Engineer: The target is a HEAT repeat protein from Actinomycetes: MGSSDRPLPRTLVDRACARWGRPAVVDGCRRLLLGESPDRAGLVDLVRMLGAPLADHELARDPESYWFRTWAARGLLWSWHDDALPELRTALTDDHWRVREMAAKVAARHRLDDLLEPLDALRVDPNARVRAAAARAVDRIVAADP

The starting design is an 86-residue minibinder: SEKEEDPEYQVKLFHENPDAMERLKKHAAKRGVSDEQVEEYLSLIEKSIKSEGKDEEAERILDNNFGIPYFIDLAMKEVFKELREE

Predicted structure:
């Protein structure tokens, strides 16, 4: 019971997909990445699942939080569909570094070669963690090409 | 403010400034984050930066953490607010 208090992000995404179906989870993550407020978008329950157990605290603290976009990108890490490419591309230029970093990690995991150009631009990002994630993403995508 | 979001600056500040580290630990503790968890997080960030993201174990731990990055971000915001106001 105590160890289940901190489920892995993948487990949370799997639960969300079991609850609402993978297409709805992907669509919700796409809307969150575009900056839609969870309240106004009707996505509070999805955010509660993806950001458990932190979501209620953050919803009360900052209804426009970058954490909702960060958790949405992490949702796509474990439940990817190519329909989300435009929203992930937007996330690579998000104002907050945590969103850009997580988007680069999504691109790396799924080897999204369509995003090589924006990833290459992030290799000179002012944030060191974004630079690291982008460099790793480019390396993983290029290594898959030969 | 942008400098305050820079993890290279953050790691250097908190490793080199005992007052800043004590403030960070105090604010993190209010959110249930232990002193050891603060130190471990900063160490993982440093490893990630120095390895340019190639330390696979550090990246795995950072990617799978639920609460530590969230609460430390809040704690760091409080520390920087205090330091700006003094």

Where do they meet?

Analyst: The site spans target helices carrying aromatic residues such as Y66, W67 and W97 and basic ones such as R74, R98, K105 and R129, along with nearby loops. The structures and outcomes discussed here all come from a prediction model, and real binding may differ.

Engineer: Mutations are in the binder, and each design is compared with the parent sequence, the best so far. Loop residue E52 just grazes target A132. What does E52R do?

Analyst: It is computed to be neutral. Arginine brushes target A132 and A135, and charge probably matters little at such a peripheral position.

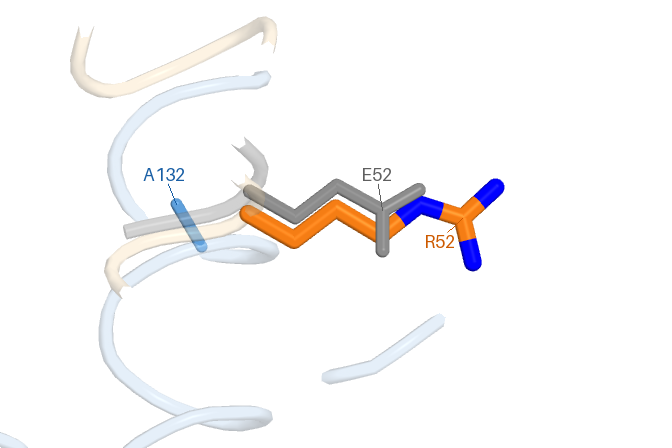
E52R near target A132, with the old side chain gray, the new one orange and target residues blue. The close-ups each come from a single predicted structure, whose polar contacts are dashed; the text goes by what most predictions agree on, which may be fewer bonds.

Engineer: What about E5K+F71I? Loop residue E5 rests against target W97 and hydrogen-bonds to it, while F71 in helix 5 lies against target L54.

Analyst: The prediction is essentially unchanged. K5 only skims target W97 and N127, and I71 skims L54, while the binder's G53 backbone gains a hydrogen bond to target R136. The old contacts seem dispensable, or their loss is offset.

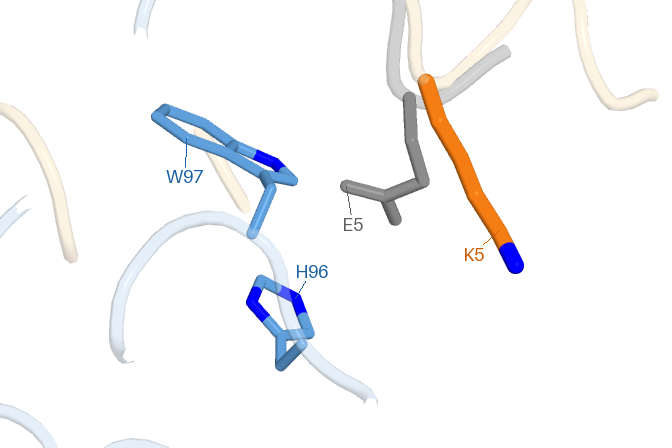
E5K with target H96 and W97.

Engineer: P69 in helix 5 makes slight contact with target W67 and R98. How does P69I fare?

Analyst: It is computed to be favorable and joins the parent sequence. I69 itself only grazes target R98. Elsewhere, binder E40 and Y41 engage target M1, while binder F66 leaves target P9 and L12. Replacing proline restores a backbone amide, which may steady the helix and reseat the binder, though the local contacts do not explain the gain.

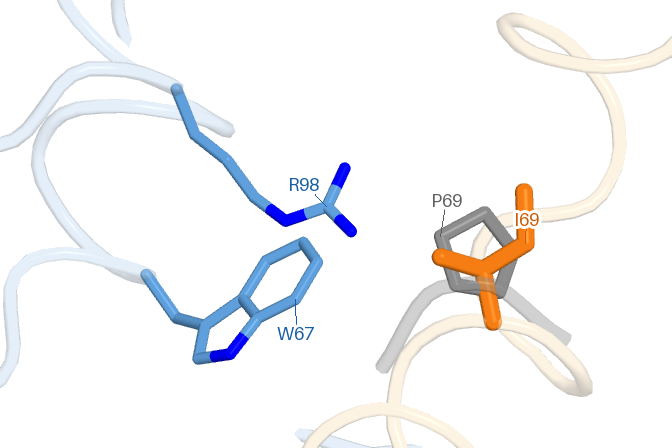
P69I with target W67 and R98.

Engineer: N64 in helix 4 sits against target L8 and P9. Does N64D matter?

Analyst: The computed effect is negligible. Aspartate has nearly the same shape and keeps both contacts, and neighboring D63 now meets target M102. The added charge appears to be tolerated.

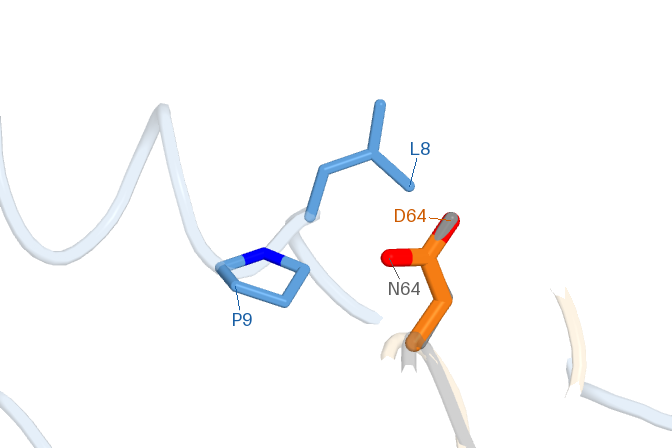
N64D with target L8 and P9.

Engineer: In this parent sequence, E52 lightly touches target A132 and R136. What happens with E52R here?

Analyst: Again it comes out neutral. R52 keeps those glancing contacts and adds target A135. It is presumably too loosely engaged for the nearby positive charge to count against it.

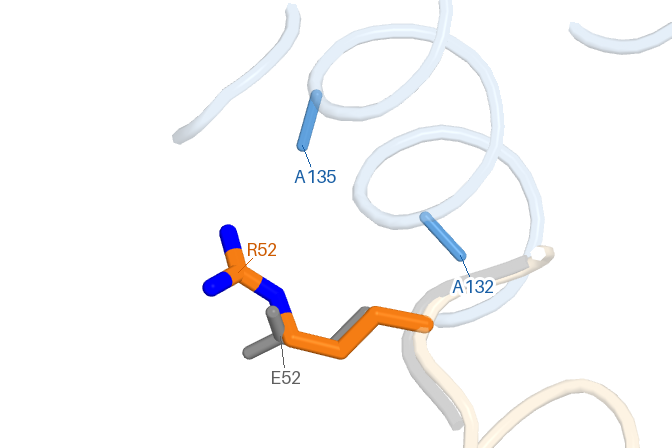
E52R with target A132 and A135.

Engineer: F66 in helix 5 nestles among target W67, T70, W71, R74 and M102. What is the effect of F66L?

Analyst: That mutation is computed to be unfavorable. Leucine reaches only target W67 and R74, and the binder's D63 backbone loses its hydrogen bond to R74. The shorter, branched side chain probably leaves this largely hydrophobic pocket underfilled.

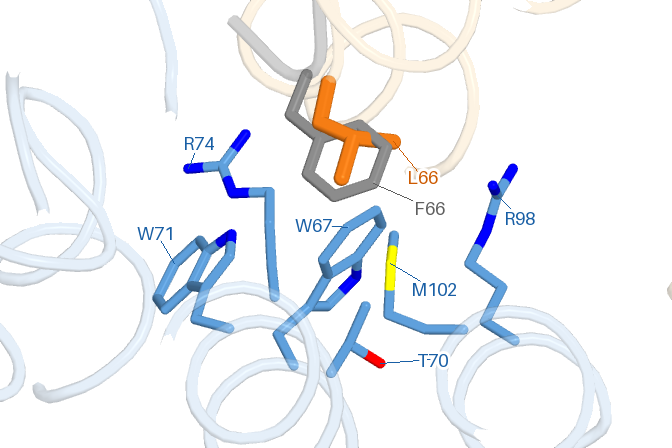
F66L with target W67, T70, W71, R74, R98 and M102.

Engineer: Take E40F+S48D, both in helix 3. E40 touches target M1 and hydrogen-bonds to its backbone, and S48 brushes target R129 and A132.

Analyst: The pair is predicted to be unfavorable. F40 still touches M1 but cannot make the hydrogen bond. D48 forms a salt bridge with target R129, yet also lies near the like charge of target E101. The lost bond or the repulsion could outweigh the new bridge, and this design cannot separate them.

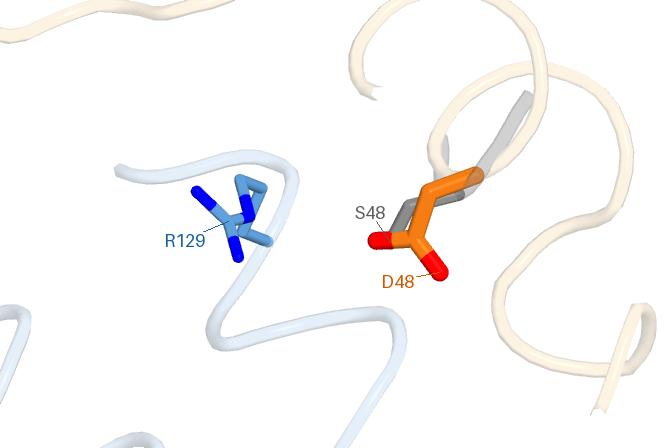
S48D with target R129.

Engineer: In helix 5, L74 leans on target R61 and K77 hydrogen-bonds to target Y66. How does L74W+K77T compare?

Analyst: It is computed to be level with the parent sequence. Neither new residue holds a steady target contact, while binder R31 gains a hydrogen bond to target H57. This end of the helix seems to contribute little, unless that bond compensates.

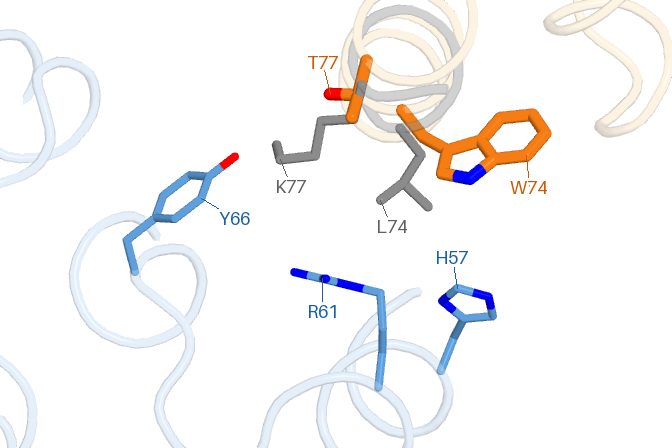
L74W+K77T with target H57, R61 and Y66.

Engineer: And S48N, where the serine just reaches target R129 and A132?

Analyst: No real change is predicted. Asparagine makes the same light contacts, and binder E59 swaps its salt bridge from target K105 to R136. There appears to be room here for a somewhat larger, uncharged side chain.

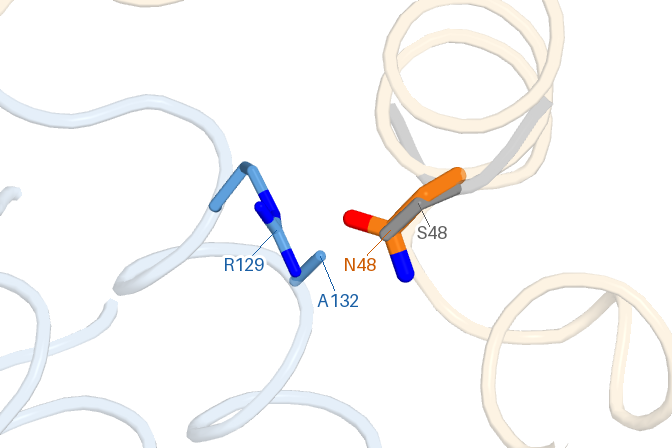
S48N with target R129 and A132.

Engineer: Consider E5P+Y70A. E5 now hydrogen-bonds to target H96, W97 and N127. Y70 in helix 5 lies against target L54, H57, E58 and W67, with hydrogen bonds to H57 and E58.

Analyst: This design is computed to be strongly unfavorable. P5 has no steady target contact, and A70 keeps only L54 and W67. The salt bridge from binder E8 to target R131 also goes. Since position 5 tolerates lysine in E5K+F71I, losing the large tyrosine ring is the likelier cause. Proline also removes a backbone hydrogen-bond donor, though, so it may share the blame.

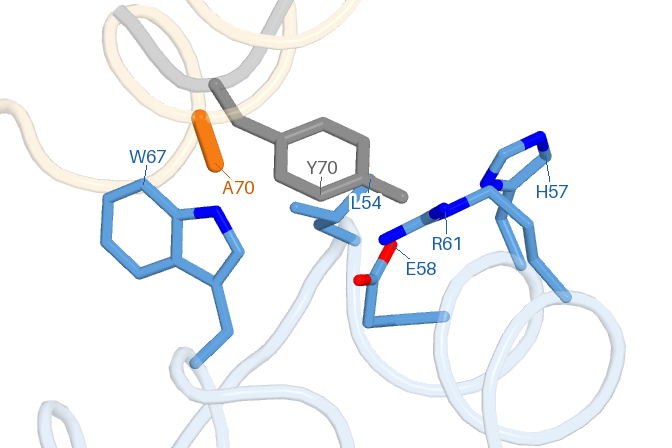
Y70A with target L54, H57, E58, R61 and W67.

Engineer: I45 in helix 3 rests against target R129, and F71 against target L54. Where does I45V+F71H land?

Analyst: The computed result is favorable, and both mutations enter the parent sequence. V45 only skims R129, and H71 lies against target P53. Binder P7, D63 and I69 gain contact with target W97, M102 and W67, respectively. Smaller side chains may let the surrounding surfaces settle together, but neither mutation can be credited alone.

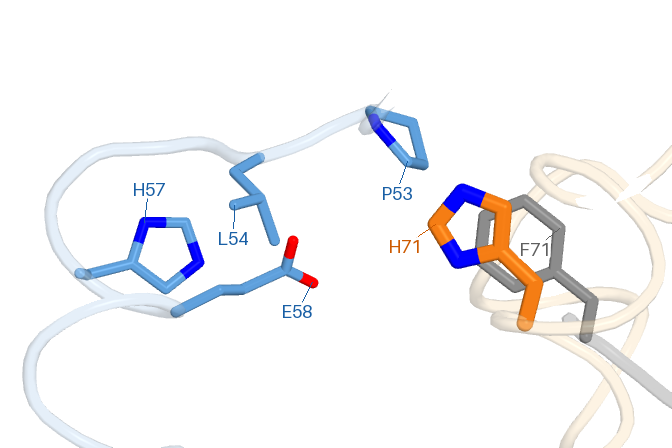
F71H with target P53, L54, H57 and E58.

Engineer: What about S48T+D63E? S48 grazes target R129. D63 in helix 4 touches target M102, forms a salt bridge with K105 and hydrogen-bonds through its backbone to R74.

Analyst: Together they are computed to be unfavorable. T48 remains peripheral. E63 keeps the salt bridge but shifts toward target L77, losing M102 and the bond to R74. The longer acid plausibly fits less well, although threonine may contribute too.

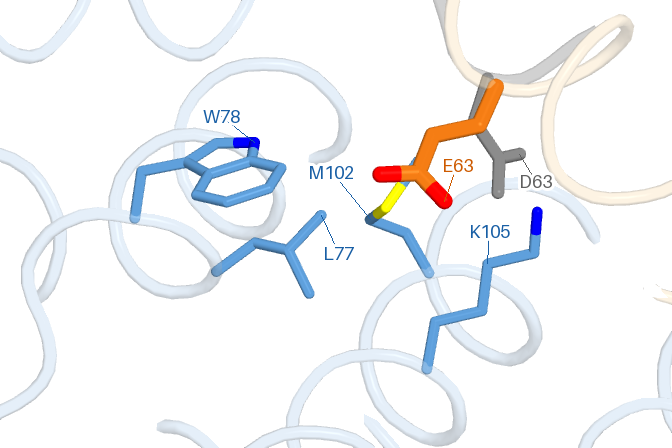
D63E with target L77, W78, M102 and K105.

Engineer: E56 in helix 4 has a faint contact with target R136. Does E56M change things?

Analyst: It is neutral in the prediction. Methionine lies more fully against R136, but extra contact with a flexible arginine at the rim probably adds little.

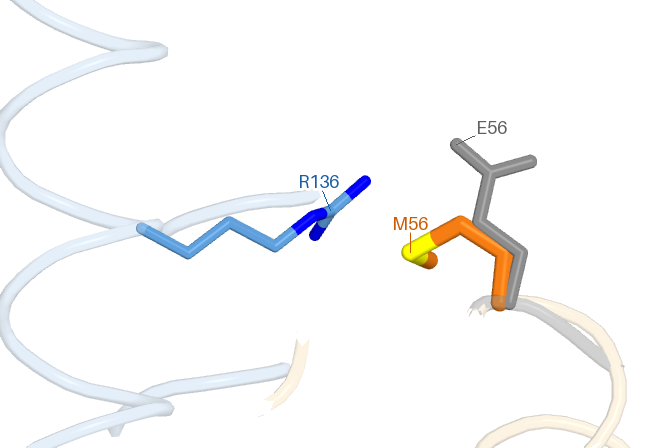
E56M with target R136.

Engineer: P7 in helix 1 meets target W97, N127 and R129, and I49 in helix 3 meets R129. How about P7V+I49V?

Analyst: The computed outcome matches the parent sequence. V7 keeps W97 and R129, V49 moves to target A128, and binder E5 gains hydrogen bonds to target W97 and N127. This patch seems to accept different compact, nonpolar side chains.

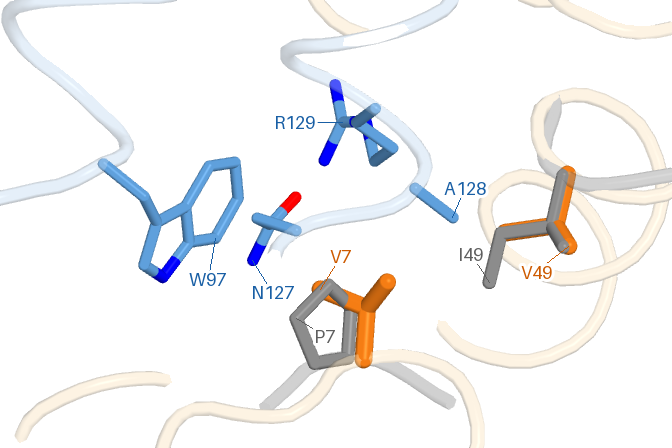
P7V+I49V with target W97, N127, A128 and R129.

Engineer: F66 still sits among target W67, T70, W71, R74 and M102. What does F66M give?

Analyst: A computed result about equal to the parent sequence. Methionine retains all of those contacts except M102. Its long, flexible chain probably reaches pocket walls that leucine misses, which suggests that filling the space matters more than having a ring.

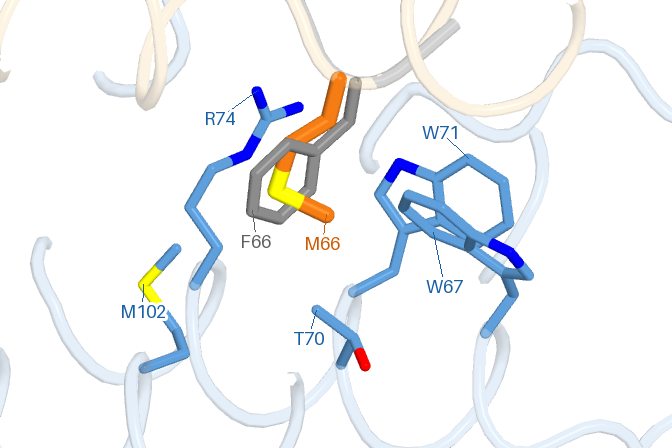
F66M with target W67, T70, W71, R74 and M102.

Engineer: Y41 in helix 3 lies against target M1 and hydrogen-bonds to target R98. What follows from Y41Q?

Analyst: It is computed to be unfavorable. Glutamine makes no steady target contact, and binder E40 and N65 lose hold of M1 as well. Tyrosine likely supplies both the reach to R98 and a flat surface that helps position M1.

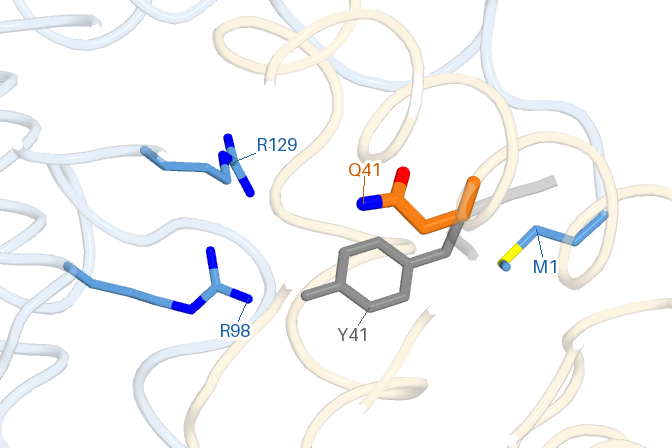
Y41Q with target M1, R98 and R129.

Engineer: Which design is best overall?

Analyst: The one carrying I45V+P69I+F71H. It is computed to be much more favorable than the start, with a confidently predicted interface.

Its sequence is: SEKEEDPEYQVKLFHENPDAMERLKKHAAKRGVSDEQVEEYLSLVEKSIKSEGKDEEAERILDNNFGIIYHIDLAMKEVFKELREE

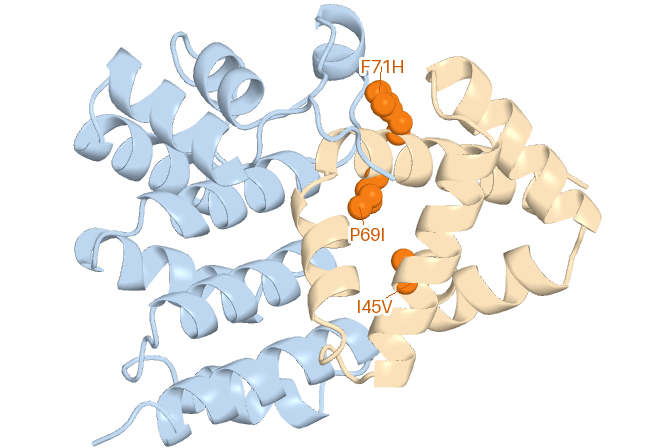
The whole final complex, with the target pale blue, the binder pale orange and side chains that differ from the start as orange spheres.

Engineer: So what does this target want from a binder?

Analyst: The predictions favor a hydrophobic center on helix 5. Binder position 66 needs phenylalanine or methionine to fill the pocket at target W67, T70, W71 and R74. Isoleucine is preferred to proline at 69, and V45 and H71 are favored as a pair. Tyrosine is worth keeping at 70, which in the final design covers target P53, L54, W67 and W71.

Around that center, they favor Y41 reaching target R98 and M1, and probably the short acid D63 beside target K105 and R74. Binder D73 also keeps its salt bridge to target R98, though no design tests it. Contacts with M1 deserve caution because chain ends are often mobile. Binder positions 7, 49, 52, 56, 64, 74 and 77 tolerate the substitutions tried.

The predictions disfavor leucine at 66, glutamine at 41, and the pairs E40F+S48D, S48T+D63E and especially E5P+Y70A. Avoid giving up a well-seated side chain, and do not count on a new salt bridge at the rim to improve predicted binding.